The target was a type II toxin-antitoxin system RelE family toxin from Desulfovibrionaceae.

Target sequence: MVRIEILKKAHRQLGKLPAAESDAIDDAIDALPSWPNCRNVKKLTDRAGYRLRAGAYRVFFQVEDGKVVITEVKKRNERTY

Starting antibody Fv, numbered sequentially along each chain: VH: EVKLVESGGGLVKPGGSLKLSCAASGFTISSYNMSWVRQTADKRLEWVASIYYDGSIYYSGSVKGRFTISRDIARNILYLQMSSLRSEDTAMYYCARRLRYLPSNIHWGQGTLVTVSS VL: DVVVTQTPLSLPVSLGDQASISCRSSEVDVDSQGYYFIEWYLQKPGQSPKLLIYKAEFQAPGVPDRFSGSGSGTDFTLKISRVEAEDLGVYYCFDPSPSSSKFGGGTKLEIK

Modelled complex:
Amino acid sequence: MVRIEILKKAHRQLGKLPAAESDAIDDAIDALPSWPNCRNVKKLTDRAGYRLRAGAYRVFFQVEDGKVVITEVKKRNERTY
Amino acid sequence: EVKLVESGGGLVKPGGSLKLSCAASGFTISSYNMSWVRQTADKRLEWVASIYYDGSIYYSGSVKGRFTISRDIARNILYLQMSSLRSEDTAMYYCARRLRYLPSNIHWGQGTLVTVSS
Amino acid sequence: DVVVTQTPLSLPVSLGDQASISCRSSEVDVDSQGYYFIEWYLQKPGQSPKLLIYKAEFQAPGVPDRFSGSGSGTDFTLKISRVEAEDLGVYYCFDPSPSSSKFGGGTKLEIK
Repeated sequence: MVRIEILKKAHRQLGKLPAAESDAIDDAIDALPSWPNCRNVKKLTDRAGYRLRAGAYRVFFQVEDGKVVITEVKKRNERTY
Repeated sequence: EVKLVESGGGLVKPGGSLKLSCAASGFTISSYNMSWVRQTADKRLEWVASIYYDGSIYYSGSVKGRFTISRDIARNILYLQMSSLRSEDTAMYYCARRLRYLPSNIHWGQGTLVTVSS
Repeated sequence: DVVVTQTPLSLPVSLGDQASISCRSSEVDVDSQGYYFIEWYLQKPGQSPKLLIYKAEFQAPGVPDRFSGSGSGTDFTLKISRVEAEDLGVYYCFDPSPSSSKFGGGTKLEIK
């Protein structure tokens, strides 16, 4: 099982969410300790890392030295990706 | 909607036993770390016991050997079996869902009162 | 065992004042990103405690921006930049160490 780390920027973004959205994202993040055997994940094409789909949100992460490091949480914007 | 509802509190004599229940809805208790926390009349809060999602169990030194935390996953209920009760165990007992990754995971019930008195 | 000391025990304020509450914990775990495991709660009369700040500095969802947490090592601070009536109640810091979780003794924020 891979450890989950959350960077400061991601923590600040998560703190601005409604509780219900935060719970849904937390449930989605709980799939990541099974890396690389994870659903709802895509490798990013224009930069290093991955994104996890969590309802209306996308969770951006990188994998380093047996850890999943969550870098950002953003509301889905198809033109951005 | 996440809800935690404690029950089973009441008046009990020193040396007696009591079993508290916490009915959970809106989430699966086996997916989270769950705790009992108590509040005495002077408003001090004291952590009592935790059961982690992986089944690991921890007790405060003040209750170890006397209290047992457990859960019924099928019914989605957290328990606290209390034995050898003392007057200093008198408190409002809260069931709490603990932090996993995000702060919205933390949720407390309304509490159930336990009074240990002759 | 972890020892958590919270000061002051009572903090009288006027509405609009800045308020500052201190928490010292003898042992505080740190995640691999350097964030301290310290939580802050507010309990209003007749209610259960409600999370304000987690990992010493991050606001829980729905918490107004006037609440901020800071600190490192063993010393942590909760600040309220401009106290409002709904901020009155008892504040607790919490060290969530798995085998030795500990609350501070509480700080009652009240009107002068």

All structures and changes in binding here were predicted, and none was measured.

With VH L102F in CDR-H3 and VL K55R in CDR-L2, the predicted hold on the target stayed about the same. VH Leu102 had packed against the target's Ile6, Leu14, Ile25 and Asp26, while phenylalanine kept only Leu14 and the backbone hydrogen bond to Asp26. VL Arg55 lost the lysine's packing on target His11, but VL Tyr54 gained a bond to that residue's backbone, perhaps compensating. Neither replacement was kept.

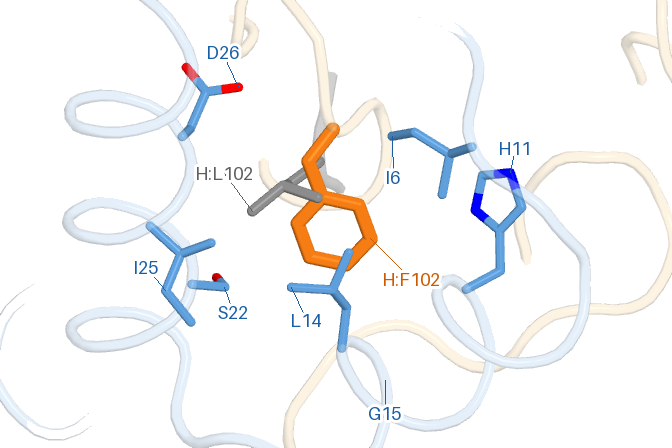
VH L102F near target Ile6, Leu14, Ile25 and Asp26, with the old side chain gray, the new one orange and target residues blue. Dashes in these pictures mark polar contacts in a single prediction; only those that persist from model to model count as bonds in the text.

For VH S56T in CDR-H2 with VL D29R in CDR-L1, affinity was estimated to be higher than the baseline's. Neither position touched the target steadily before or after, so the contacts did not explain the gain. This candidate became the baseline.

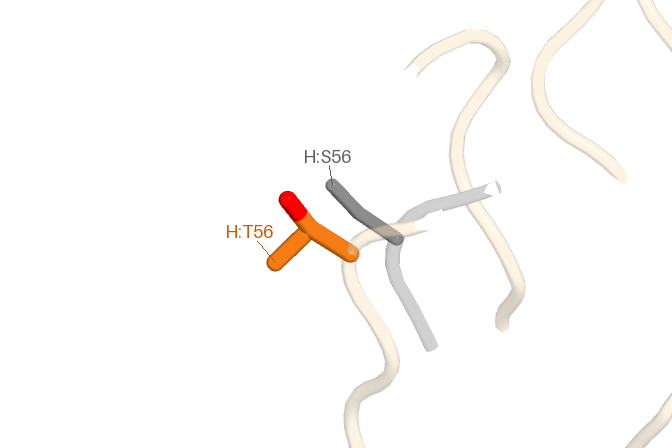
VH S56T, with no target residue close enough to draw.

The candidate carrying VH Y101L in CDR-H3 and VL A60L in CDR-L2 lost much of its modelled binding strength and was dropped. It could not be placed confidently on the target. VH Tyr101 had lain against the target's Ile4, Asp26, Ile29 and Asp30 and hydrogen-bonded to Asp30, a job leucine would struggle to do without a ring or hydroxyl. VL Ala60 had only grazed target Gly15, and extra bulk there may also have hurt.

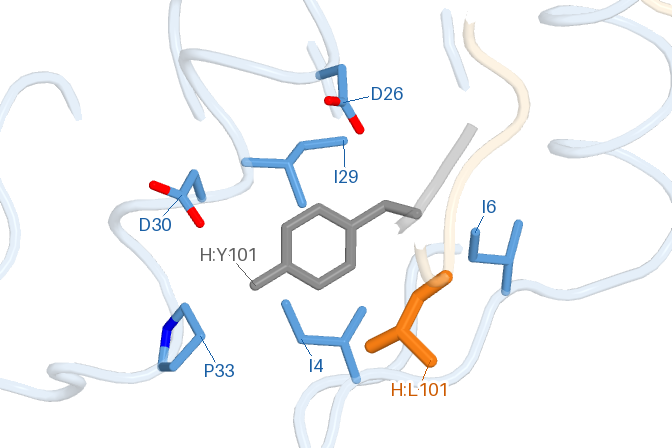
VH Y101L with target Ile4, Asp26, Ile29 and Asp30.

After VH R97T in CDR-H3 and VL F58R in CDR-L2, predicted affinity was far lower, and the baseline stood. No reliable complex emerged. Threonine could not reproduce VH Arg97's salt bridge to target Asp23, and arginine put a positive charge where VL Phe58 had rested on target Lys8 and His11. Either could have been responsible.

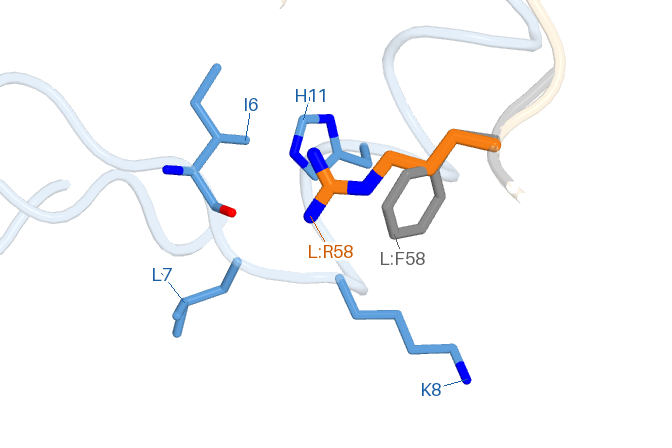
VL F58R, laid onto the earlier design's pose, with target Lys8 and His11.

Next to the baseline, the candidate with VH L99G and I106T, both in CDR-H3, was expected to bind about equally well. Neither original residue had a steady contact, and the new glycine merely brushed target Asp26. VH Leu102 gained packing on target Ile6, while VH Tyr101 lost contacts with Asp26 and Asp30, apparently an even trade. The pair was not kept.

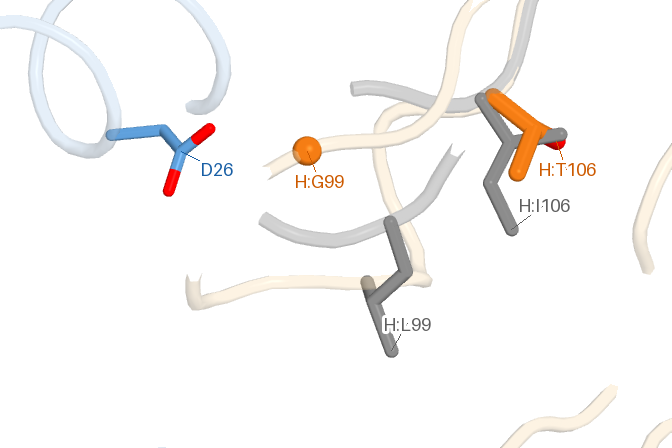
VH L99G and I106T near target Asp26, with the old binder laid onto the new pose.

With VH R100G in CDR-H3 and VL P61A in CDR-L2, the computed grip loosened, so both were discarded. VH Arg100 had formed salt bridges with the target's Asp26, Asp27 and Asp30. Glycine made none, and neighboring Tyr101 lost its hold on target Asp26 and Ile29. VL position 61 touched the stretch from target Leu14 to Ser22 only lightly with either residue, making the missing charge the likelier cause.

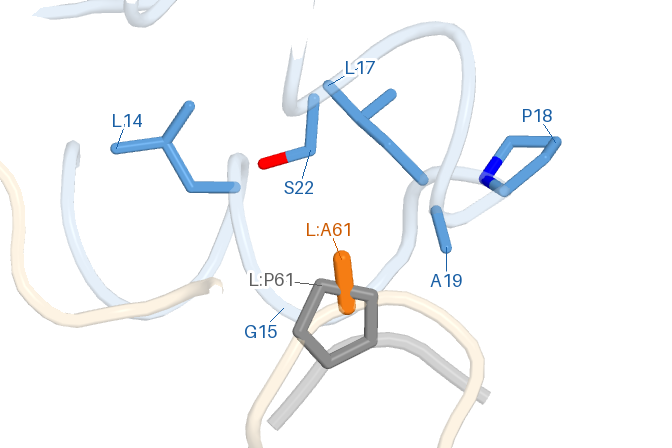
VL P61A beside target Leu14, Gly15, Leu17, Pro18, Ala19 and Ser22.

The affinity of VH R98Y, a lone CDR-H3 replacement, was estimated to exceed the baseline's, and it was carried forward. Neither arginine nor tyrosine contacted the target steadily. However, VH Leu99 now packed on target Asp23 and VH Tyr101 on target Pro33, suggesting an indirect effect on how the loop sat.

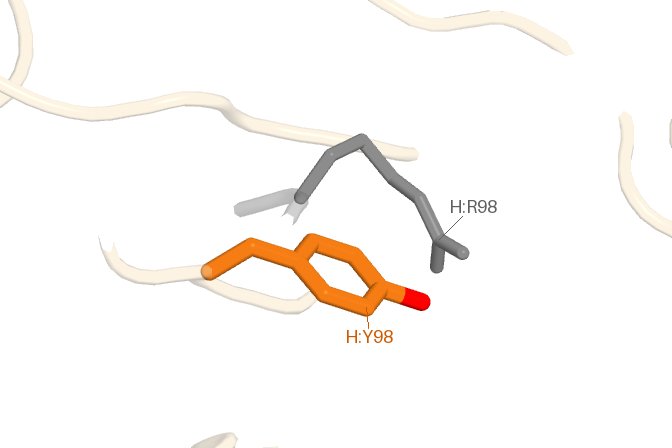
VH R98Y, with no target residue within drawing range.

Combining VH R100F with VL F58V greatly weakened the predicted interaction, and neither was retained. The model found no convincing binding arrangement. Phenylalanine could not replace VH Arg100's salt bridges to the target's aspartates, and valine offered less surface than VL Phe58 to target Lys8 and His11. The two effects could not be separated.

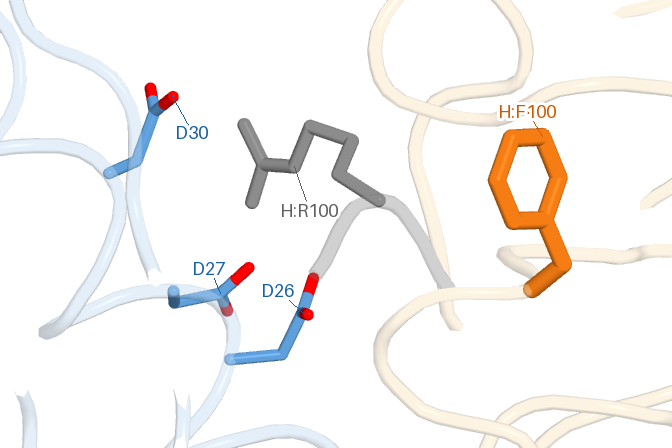
VH R100F, superimposed on the earlier design's pose, with target Asp26, Asp27 and Asp30.

After VH L99G and S104T in CDR-H3, computed affinity was higher, giving a new baseline. VH Ser104 had only skimmed target Ser22, whereas threonine bonded to it through the backbone and also hydrogen-bonded to Asp26. Glycine gave up Leu99's packing on target Asp23 and Asp26, which VH Asn105 now engaged, and VH Arg100 lost its bridges to Asp26 and Asp27. Glycine's flexibility and threonine's branching may have reshaped the loop together. L99G had brought no gain in its earlier pairing, but that was on a different baseline.

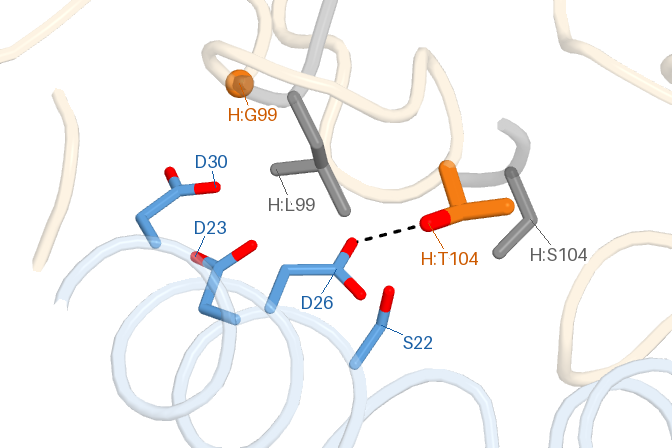
VH S104T and L99G with target Ser22, Asp23, Asp26 and Asp30.

Compared with that baseline, VH Y101F with N105T, both in CDR-H3, was predicted to bind worse and was set aside. Phenylalanine kept the ring's packing on target Ile4, Asp30 and Pro33 and added Ile29. Threonine still packed on Asp23 and Asp26 but lacked Asn105's backbone bond to Asp26, and VH Thr104 lost its backbone bond to Ser22. Poorer hydrogen bonding was a possible cause, although VH Leu102 gained a bond to Asp26.

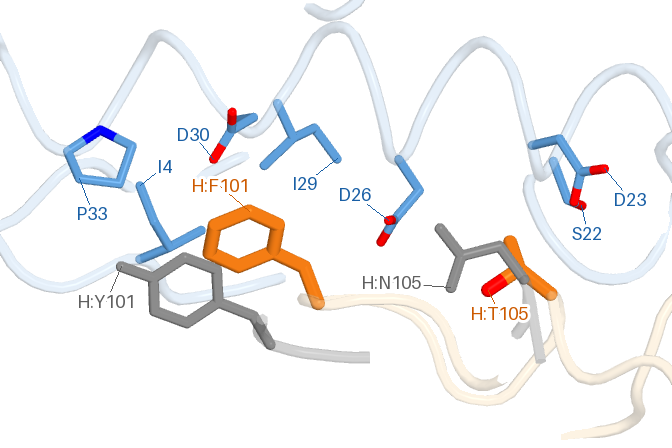
VH Y101F and N105T with target Ile4, Ser22, Asp23, Asp26, Asp30 and Pro33.

With VL P61V in CDR-L2 and VL P96R in CDR-L3, the modelled hold tightened, and both entered the baseline. Pro61 had packed on target Leu17 and Ser22, while valine settled against Gly15 and Ala19, small residues suited to a compact nonpolar partner. VL position 96 made no steady contact either way. VH Arg100 and Tyr101 regained backbone bonds to target Asp26 as VH Thr104 lost its bond there. Neither replacement could be credited alone.

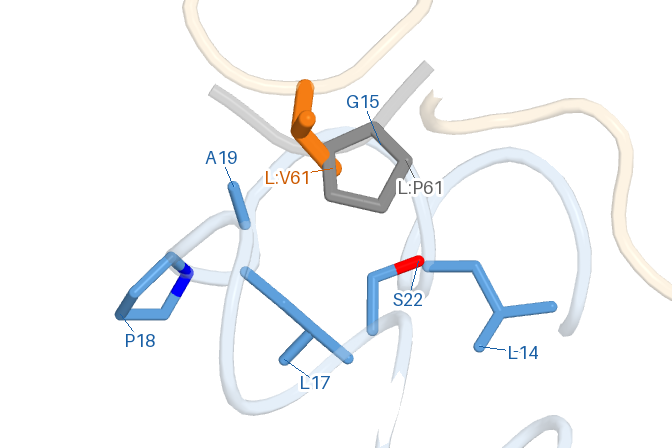
VL P61V with target Gly15, Leu17, Ala19 and Ser22.

For VH Y32A in CDR-H1 with VL A60R, estimated affinity fell far below the baseline's, and the pair was rejected. Alanine removed VH Tyr32's hydrogen bond to target Asp27. VL Arg60 made only glancing contact with target Gly15, Leu17 and Ala19, while adjacent Val61 lost its packing on Gly15. The missing bond, crowding by arginine, or both may have mattered.

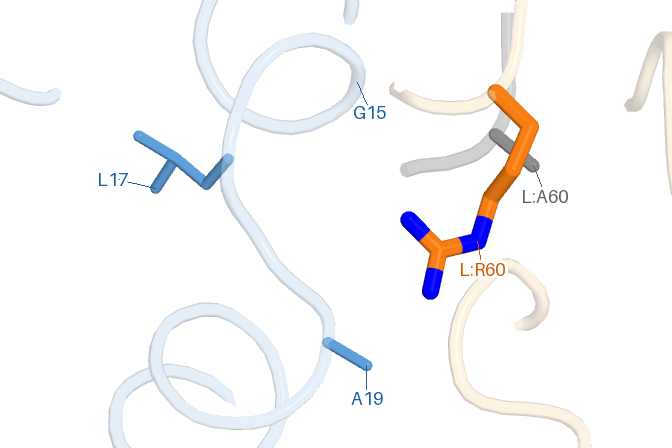
VL A60R near target Gly15, Leu17 and Ala19.

The candidate with VH L102K and N105Y was predicted to interact far more weakly and went no further. Its position on the target was uncertain. VH Leu102 had sat against target Leu14, Ile25 and Ile29, a greasy patch that had tolerated phenylalanine but would probably disfavor a charge. Tyrosine was also a bulky substitute for VH Asn105, which had hydrogen-bonded to target Asp23.

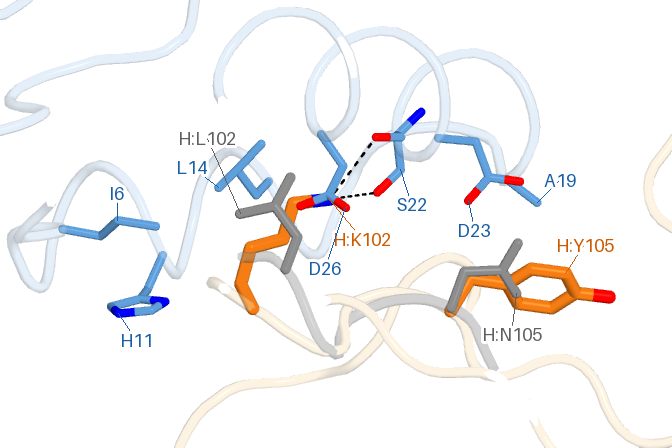
VH L102K and N105Y with target Ile6, Leu14, Ser22, Asp23 and Asp26.

After VL F58Y alone, expected affinity was much lower, so phenylalanine stayed. Tyrosine still packed on target Lys8 and His11 but lost Arg12. In CDR-L1, VL Tyr35 lost its contacts with target Lys8, and VL Gln33 shifted its hydrogen bond from the backbone of target Ile6 to that of Ile4. One added hydroxyl apparently disturbed the fit of the neighboring loop.

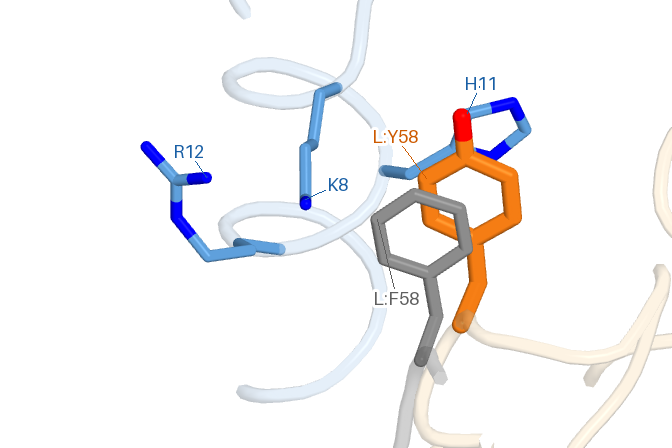
VL F58Y with target Lys8, His11 and Arg12.

Next to the baseline, VL V61I was computed to bind worse and was not adopted. Isoleucine kept target Ala19 but traded Gly15 for Leu17 and Ser22. VH Arg100 and Tyr101 lost their backbone bonds to target Asp26, and Tyr101 its bond to Asp30. The extra carbon may have nudged the target away from CDR-H3.

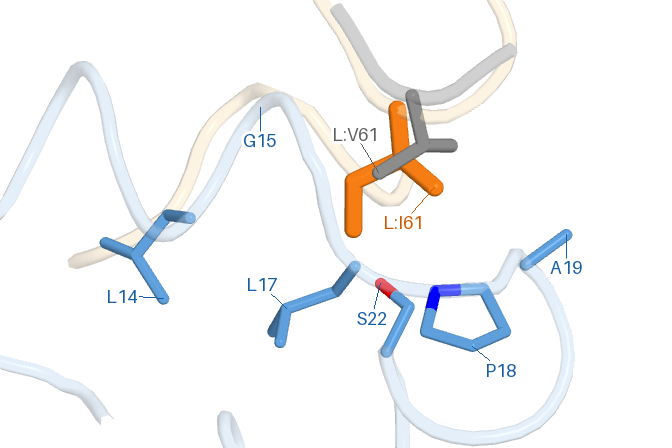
VL V61I with target Gly15, Leu17, Ala19 and Ser22.

With VH Y32D and VL K55R, the predicted hold loosened, leaving the baseline unchanged. Aspartate replaced VH Tyr32's bond to target Asp27 with a negative charge near both Asp26 and Asp27, and VH Asn105 lost its bond to Asp23. VL Arg55 kept its packing on target His11 and added a hydrogen bond, so repulsion was the more plausible cause.

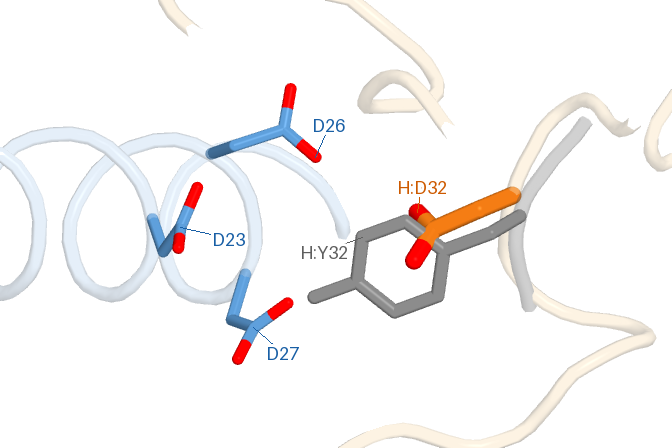
VH Y32D near target Asp23, Asp26 and Asp27.

The best design carried VH S56T, R98Y, L99G and S104T with VL D29R, P61V and P96R. It had a confidently modelled interface and was predicted to bind far better than the start.

Final sequence: VH: EVKLVESGGGLVKPGGSLKLSCAASGFTISSYNMSWVRQTADKRLEWVASIYYDGTIYYSGSVKGRFTISRDIARNILYLQMSSLRSEDTAMYYCARYGRYLPTNIHWGQGTLVTVSS VL: DVVVTQTPLSLPVSLGDQASISCRSSEVRVDSQGYYFIEWYLQKPGQSPKLLIYKAEFQAVGVPDRFSGSGSGTDFTLKISRVEAEDLGVYYCFDRSPSSSKFGGGTKLEIK

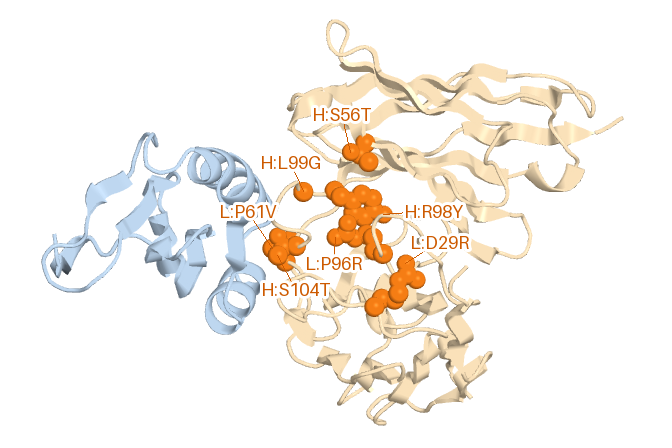
The final complex, with the target pale blue, the binder pale orange and side chains that differ from the start as orange spheres.

Overall, the predictions favored meeting the target's acidic helix face (Asp23, Asp26, Asp27 and Asp30) with positive charges and hydrogen-bond donors: arginine at VH 97 and 100, tyrosine at VH 32 and asparagine at VH 105, with threonine at VH 104 reaching Ser22. The adjoining hydrophobic surface suited tyrosine at VH 101 and leucine or phenylalanine at VH 102. Around target Lys8, His11 and Arg12, the favored design had phenylalanine at VL 58, supported by VL Tyr35, Tyr54, Lys55 and a salt bridge from Glu57. Near target Gly15 and Ala19, it had compact alanine and valine at VL 60 and 61.

The clearest things to avoid were tyrosine at VL 58 and isoleucine at VL 61, each tested alone. Paired replacements also argued, less conclusively, against removing the contacting arginines, putting an acid at VH 32, charging VH 102 or enlarging VL 60.